Biochemist: How does a small protein grip a surface that mixes charged helices, exposed hydrophobic side chains and a strand edge with backbone groups to satisfy? That is the problem posed by ribosome-binding factor A from Candidatus Enteromonas.

The target sequence: MAERNGRIKSVIGKDIAEIVMKEIKNPHIGMVSINEVVVNSDYSEARVYVTFFGEGGEKAKLKELKKSEGFVRSRLASKVDLYKAPKVTFILDETFKKAASLEEALQKEQSDLDKLKGE

The starting minibinder: MIEELVKLLESNGLEILNLEKISDDMNLLTFRVDKPEHVRPVKLLVARFLLRHKVYFAFLPDRYPDDDSDSVIVEVLVMEN

Structural biologist: Initially, the binder's third strand pairs with target Ile34 through backbone hydrogen bonds, its fourth strand lies against target Lys14, Met21 and Lys22, and its second helix touches target Phe53 and Phe96. All structures and binding outcomes here are computed estimates, with nothing measured.

Biochemist: What does the first trial, L51F/F57I, do?

Structural biologist: It ranks lower than the start. Binder Phe51 adds target Met31 to its Phe53 contact, but Ile57 loses the hydrogen bonds Phe57 made with target Ser33 and Ile34. Weakened strand pairing may outweigh the extra packing.

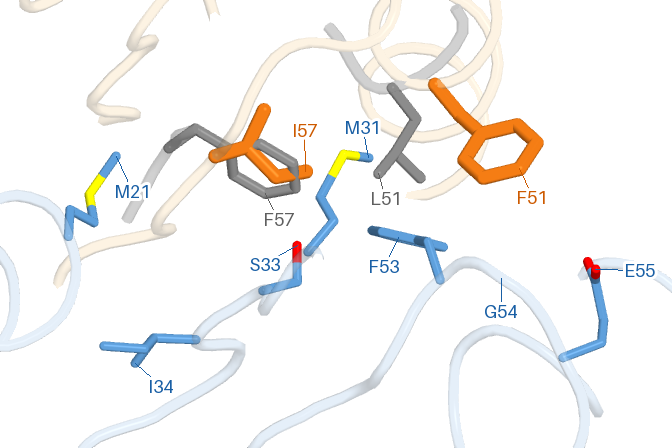
F57I and L51F near target Met31, Ser33, Ile34 and Phe53, with old side chains gray, new ones orange and target residues blue. Throughout, dashed lines are the polar contacts of just the one model drawn; the description keeps to bonds found in a majority of the models.

Biochemist: And K54Y/A58L?

Structural biologist: That ranks far lower, with no reliable pose. Binder Lys54 only grazed target Met31 and Phe53, whereas Ala58 sat against target Ile34. Leucine may crowd the paired strands, though the tyrosine could also contribute.

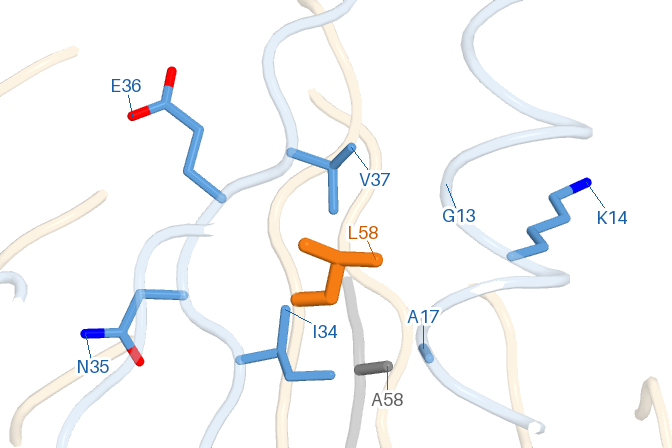
A58L near target Ala17, Ile34 and Val37.

Biochemist: What about K54P/L60Q?

Structural biologist: The modelled interface deteriorates sharply, leaving the binder's placement uncertain. Its Leu60 rested on target Gly13 and Lys14. Glutamine makes that contact polar, while proline restricts the loop backbone; either could be costly.

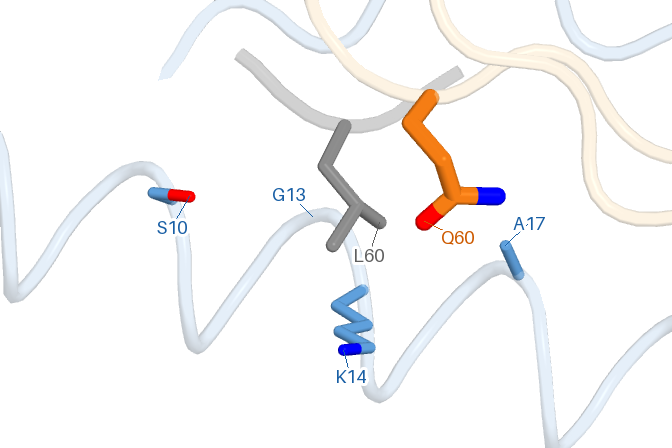
L60Q beside target Gly13 and Lys14.

Biochemist: How does K54F/F57L/R63E/M79I compare?

Structural biologist: It ranks lower, and the pose moves. On the binder, Leu57 keeps its pairing with target Ile34 but loses Ser33, Glu63 gives up the salt bridge to target Glu3, and Ile79 holds target Met21 without Lys22. Phe54 merely brushes target Met31.

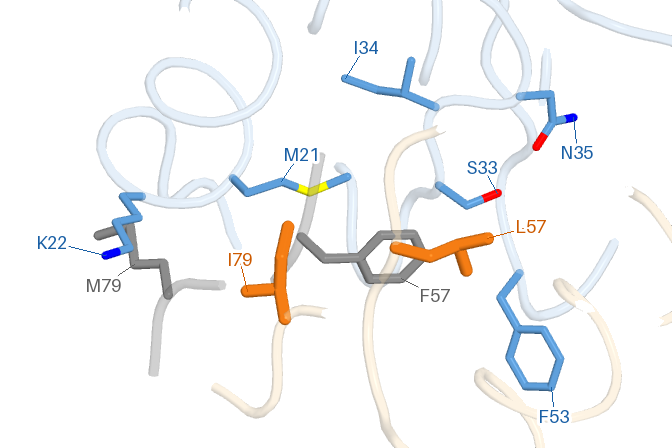
F57L and M79I near target Met21, Lys22, Ser33 and Ile34.

Biochemist: Next comes R40Y/L77F.

Structural biologist: The modelled interface improves, making this the template, the design that further changes build on. Binder Arg40 hardly reached target Thr95; Tyr40 packs against target Phe96. Binder Phe77 extends leucine's contact with target Lys14 to Ala17 and Glu18, and binder Arg48 gains a salt bridge to target Glu103. Broader packing on both helices plausibly offsets lost polar contacts with target Glu3 and Ser10.

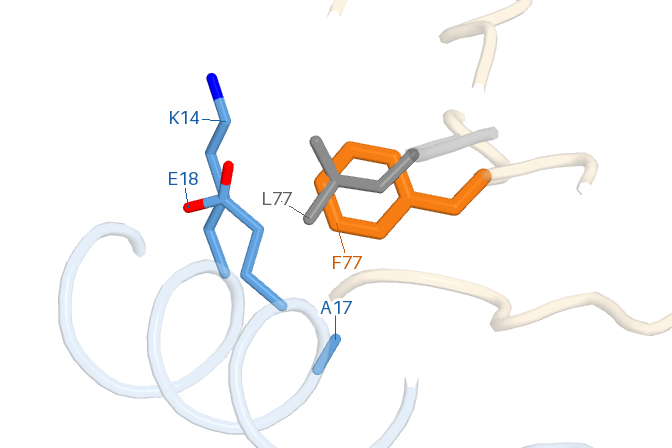
L77F against target Lys14, Ala17 and Glu18.

Biochemist: What happens with Y40R/L44M?

Structural biologist: It ranks below the template. Binder Arg40 and Met44 both still touch target Phe96, but Met44 trades leucine's contacts with target Ala99 and Ala100 for Glu109. The binder shifts and its Arg48 loses target Glu103, suggesting a less well seated helix.

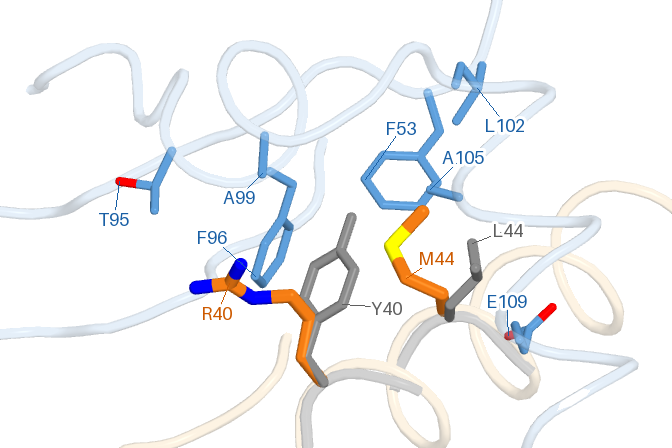
L44M and Y40R near target Phe96, Ala99 and Glu109, with the old binder laid onto the new pose.

Biochemist: And D25I/R48Y/F77Q/M79G?

Structural biologist: It ranks much lower, and no dependable pose emerges. Binder Asp25 and Arg48 had formed salt bridges with target Lys22 and Glu103, while Phe77 and Met79 covered the target helix from Lys14 to Met21. Both charges and much nonpolar surface go at once, so the blame cannot be divided.

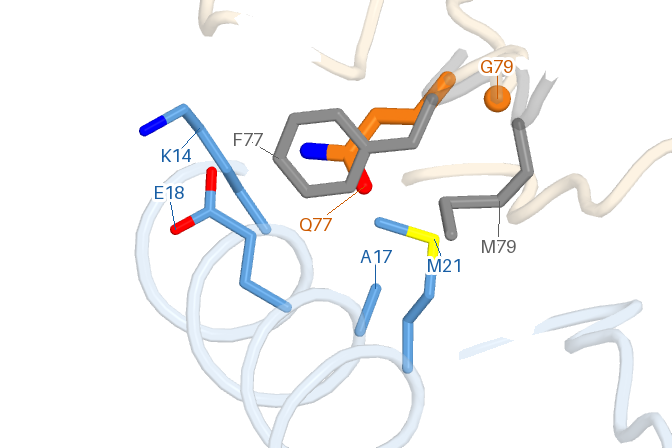
F77Q and M79G near target Lys14, Ala17, Glu18 and Met21.

Biochemist: Where does Y56I/F59N land?

Structural biologist: It ranks higher and becomes the template. Binder Tyr56 lay along target Gly30 to Val32, hydrogen bonding to the Met31 backbone; Ile56 instead packs among target Met21, Met31 and Phe53. Binder Asn59 gives up target Phe96 but keeps the Ile34 pairing and adds a hydrogen bond to the target's Asn35 backbone. Either change might supply the gain.

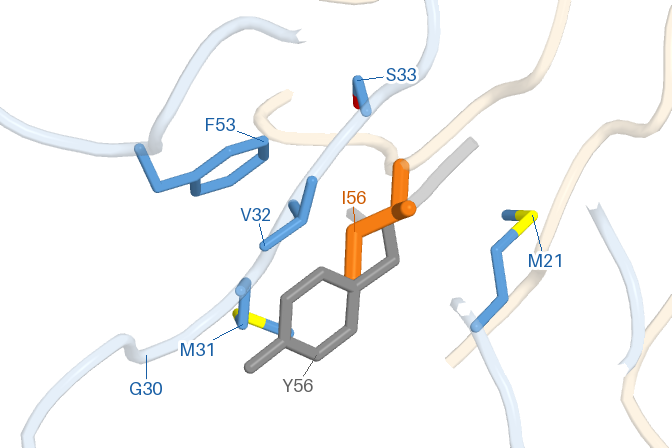
Y56I among target Met21, Met31 and Phe53.

Biochemist: What of L28Q/R48Q/F57M/E75K?

Structural biologist: The modelled interface deteriorates badly, with no trustworthy placement. Binder Leu28 was marginal, but Phe57 lay on the target strand, and Arg48 and Glu75 paired with target Glu103 and Lys14. Glutamine neutralizes one partner, and Lys75 may repel target Lys14.

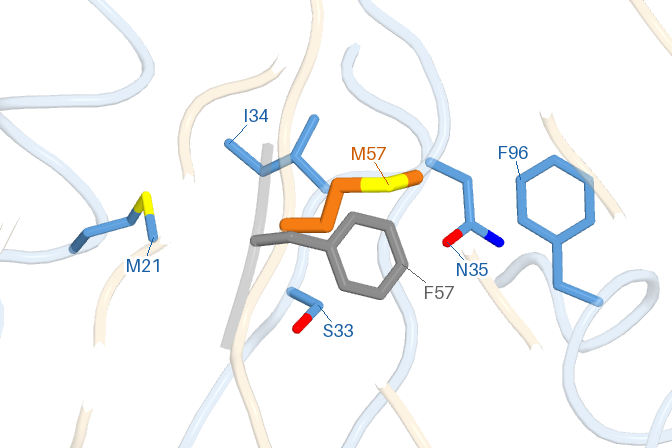
F57M near target Ser33, Ile34 and Phe96, with the variant laid onto the earlier design's pose.

Biochemist: Then L51M/I56A/N59M/R63K?

Structural biologist: The modelled interface improves, and this is the new template. Binder Met51 adds target Lys97 to leucine's Phe96 contact. Met59 gives up asparagine's extra hydrogen bond but reaches target Phe96, keeping the Ile34 pairing. Ala56 retains only glancing contacts, and Lys63 withdraws from target Ser10 and the like-charged Arg7. Fuller enclosure of target Phe96 may explain the gain, though no change is isolated.

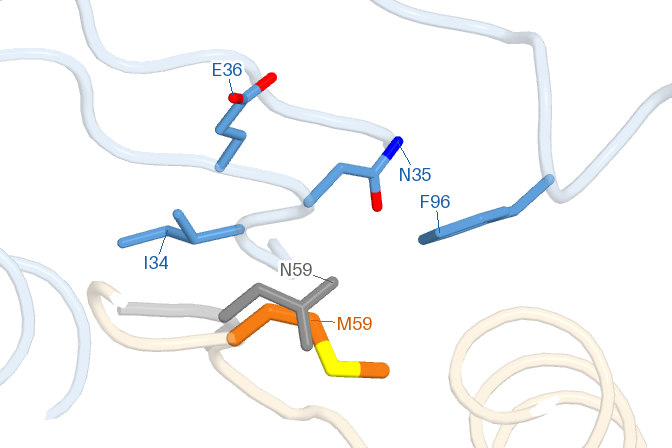
N59M beside target Ile34, Asn35 and Phe96.

Biochemist: How does R48D/A58L fare?

Structural biologist: It ranks far below the template. Binder Asp48, short and acidic, loses arginine's hold on target Ala100 and Glu103. Binder Leu58 adds target Ala17, Val20 and Val32 to alanine's Met21 and Ile34, yet the pose moves and binder Phe57 loses its hydrogen bond to target Ser33. The added bulk may displace the strand.

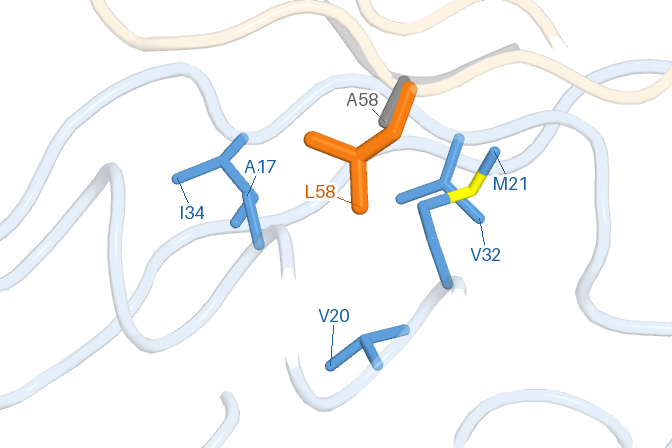
A58L among target Ala17, Val20, Met21, Val32 and Ile34, with the old binder laid onto the new pose.

Biochemist: And A56E/M59I?

Structural biologist: The modelled interface deteriorates markedly. Binder Glu56 leaves alanine's faint contacts for target Gly30. Ile59 pairs with target Val32 as well as Ile34, but exchanges Asn35 and Phe96 for Ser33. The strand appears to slide, and the binder helix loses contacts with target Phe96, Ala99 and Ala100.

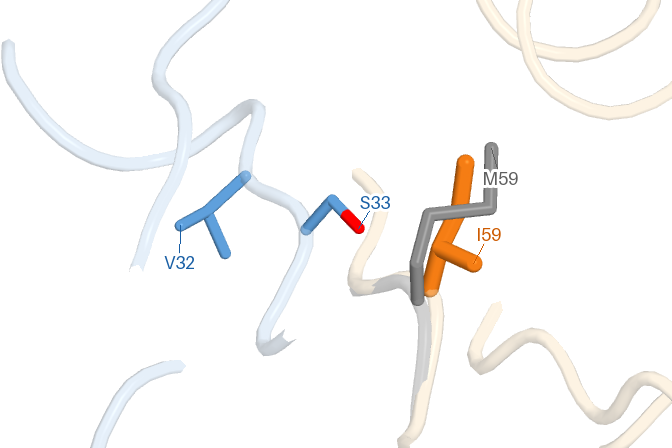
M59I near target Val32 and Ser33, with the old binder laid onto the new pose.

Biochemist: What does A58V/L60Y give?

Structural biologist: A much lower rank. Binder Val58 reaches beyond alanine's partners to target Ala17, Val20 and Ile24. Tyr60 extends leucine's Lys14 contact and hydrogen bonds to the target backbone at Ser10 and Lys14. But the binder shifts, and its Ala47 and Arg48 leave target Phe96 and Ala100. Local gains seem to cost the wider fit.

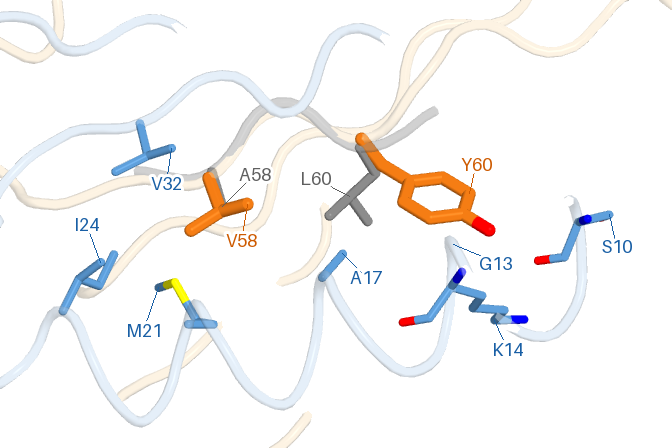
A58V and L60Y near target Ser10, Lys14, Ala17 and Met21, with the old binder laid onto the new pose.

Biochemist: And K43S/F57L?

Structural biologist: This pair ranks far lower. Binder Ser43 loses lysine's packing on target Phe96, probably for lack of reach, and Leu57 loses the hydrogen bonds to target Ser33 and Ile34. In the altered pose, binder Leu44 also leaves target Phe96 and Ala99.

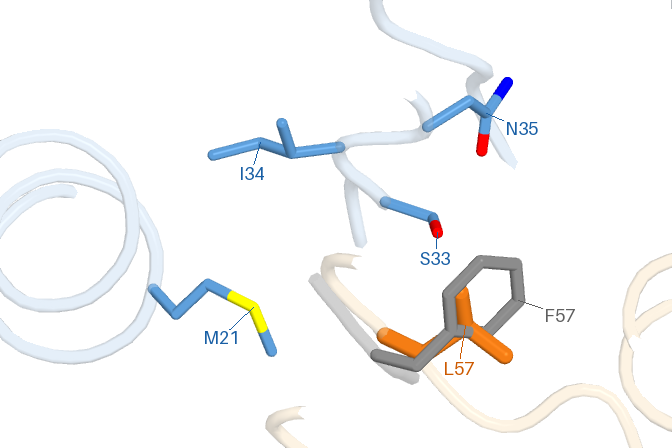
F57L near target Met21, Ser33 and Ile34.

Biochemist: How about A58N/F77Y?

Structural biologist: The modelled interface deteriorates severely, without a credible pose. Binder Asn58 puts an amide where alanine met the nonpolar target Met21 and Ile34. Tyr77 adds a hydroxyl to the ring that covered target Lys14, Ala17 and Glu18. Burying either polar group could be unfavorable.

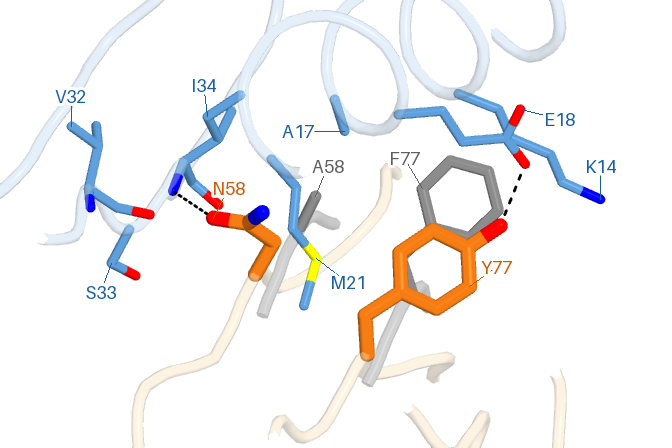
F77Y and A58N near target Ala17, Glu18, Met21 and Ile34.

Biochemist: And S23D/M51F/F57L/M79I?

Structural biologist: It ranks far lower. Binder Asp23 turns a faint contact with target Lys22 into a salt bridge, while Leu57 keeps its strand bonds and Ile79 keeps target Met21. However, binder Phe51 leaves target Phe96 and Lys97 for Phe53, and binder Lys43 and Met59 lose Phe96 too. Uncovering that ring is a likely cost.

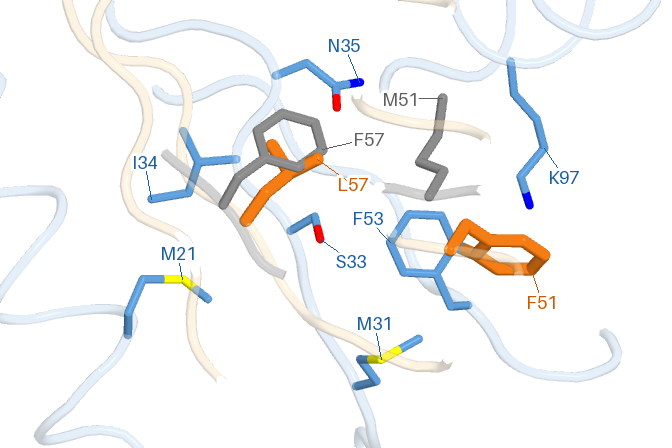
F57L and M51F near target Ser33, Ile34, Phe53 and Lys97.

Biochemist: Which design comes out best overall?

Structural biologist: The template from the tenth trial, carrying R40Y/L51M/Y56A/F59M/R63K/L77F relative to the start. It ranks far higher than the starting design, with a confidently predicted interface.

Its sequence: MIEELVKLLESNGLEILNLEKISDDMNLLTFRVDKPEHVYPVKLLVARFLMRHKVAFAMLPDKYPDDDSDSVIVEVFVMEN

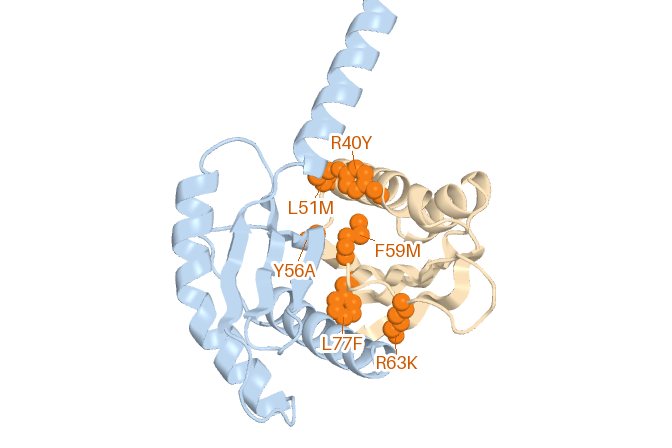
The final complex, with the target pale blue, the binder pale orange and side chains that differ from the start as orange spheres.

Biochemist: So what does this target want from a binder?

Structural biologist: The predictions favor a strand paired with target Ile34, flanked by packing on both helices. Along that strand they favor aromatic Phe57, small Ala58 and flexible Met59, followed by nonpolar Leu60. Binder Tyr40, Lys43, Leu44, Ala47, Met51 and Met59 surround target Phe96 with rings and aliphatic carbon, while the long, positive Arg48 meets target Glu103. Opposite, hydrophobic Phe77 and Met79 of the binder cover the target from Lys14 to Met21.

The predictions disfavor enlarging binder position 58, replacing Phe57 with an aliphatic residue, removing Arg48's charge, making position 77 more polar or putting phenylalanine at 51. These changes always came with others, so each preference is an inference. Above all, the predictions argue against buying local contacts at the expense of strand pairing or the packing around target Phe96.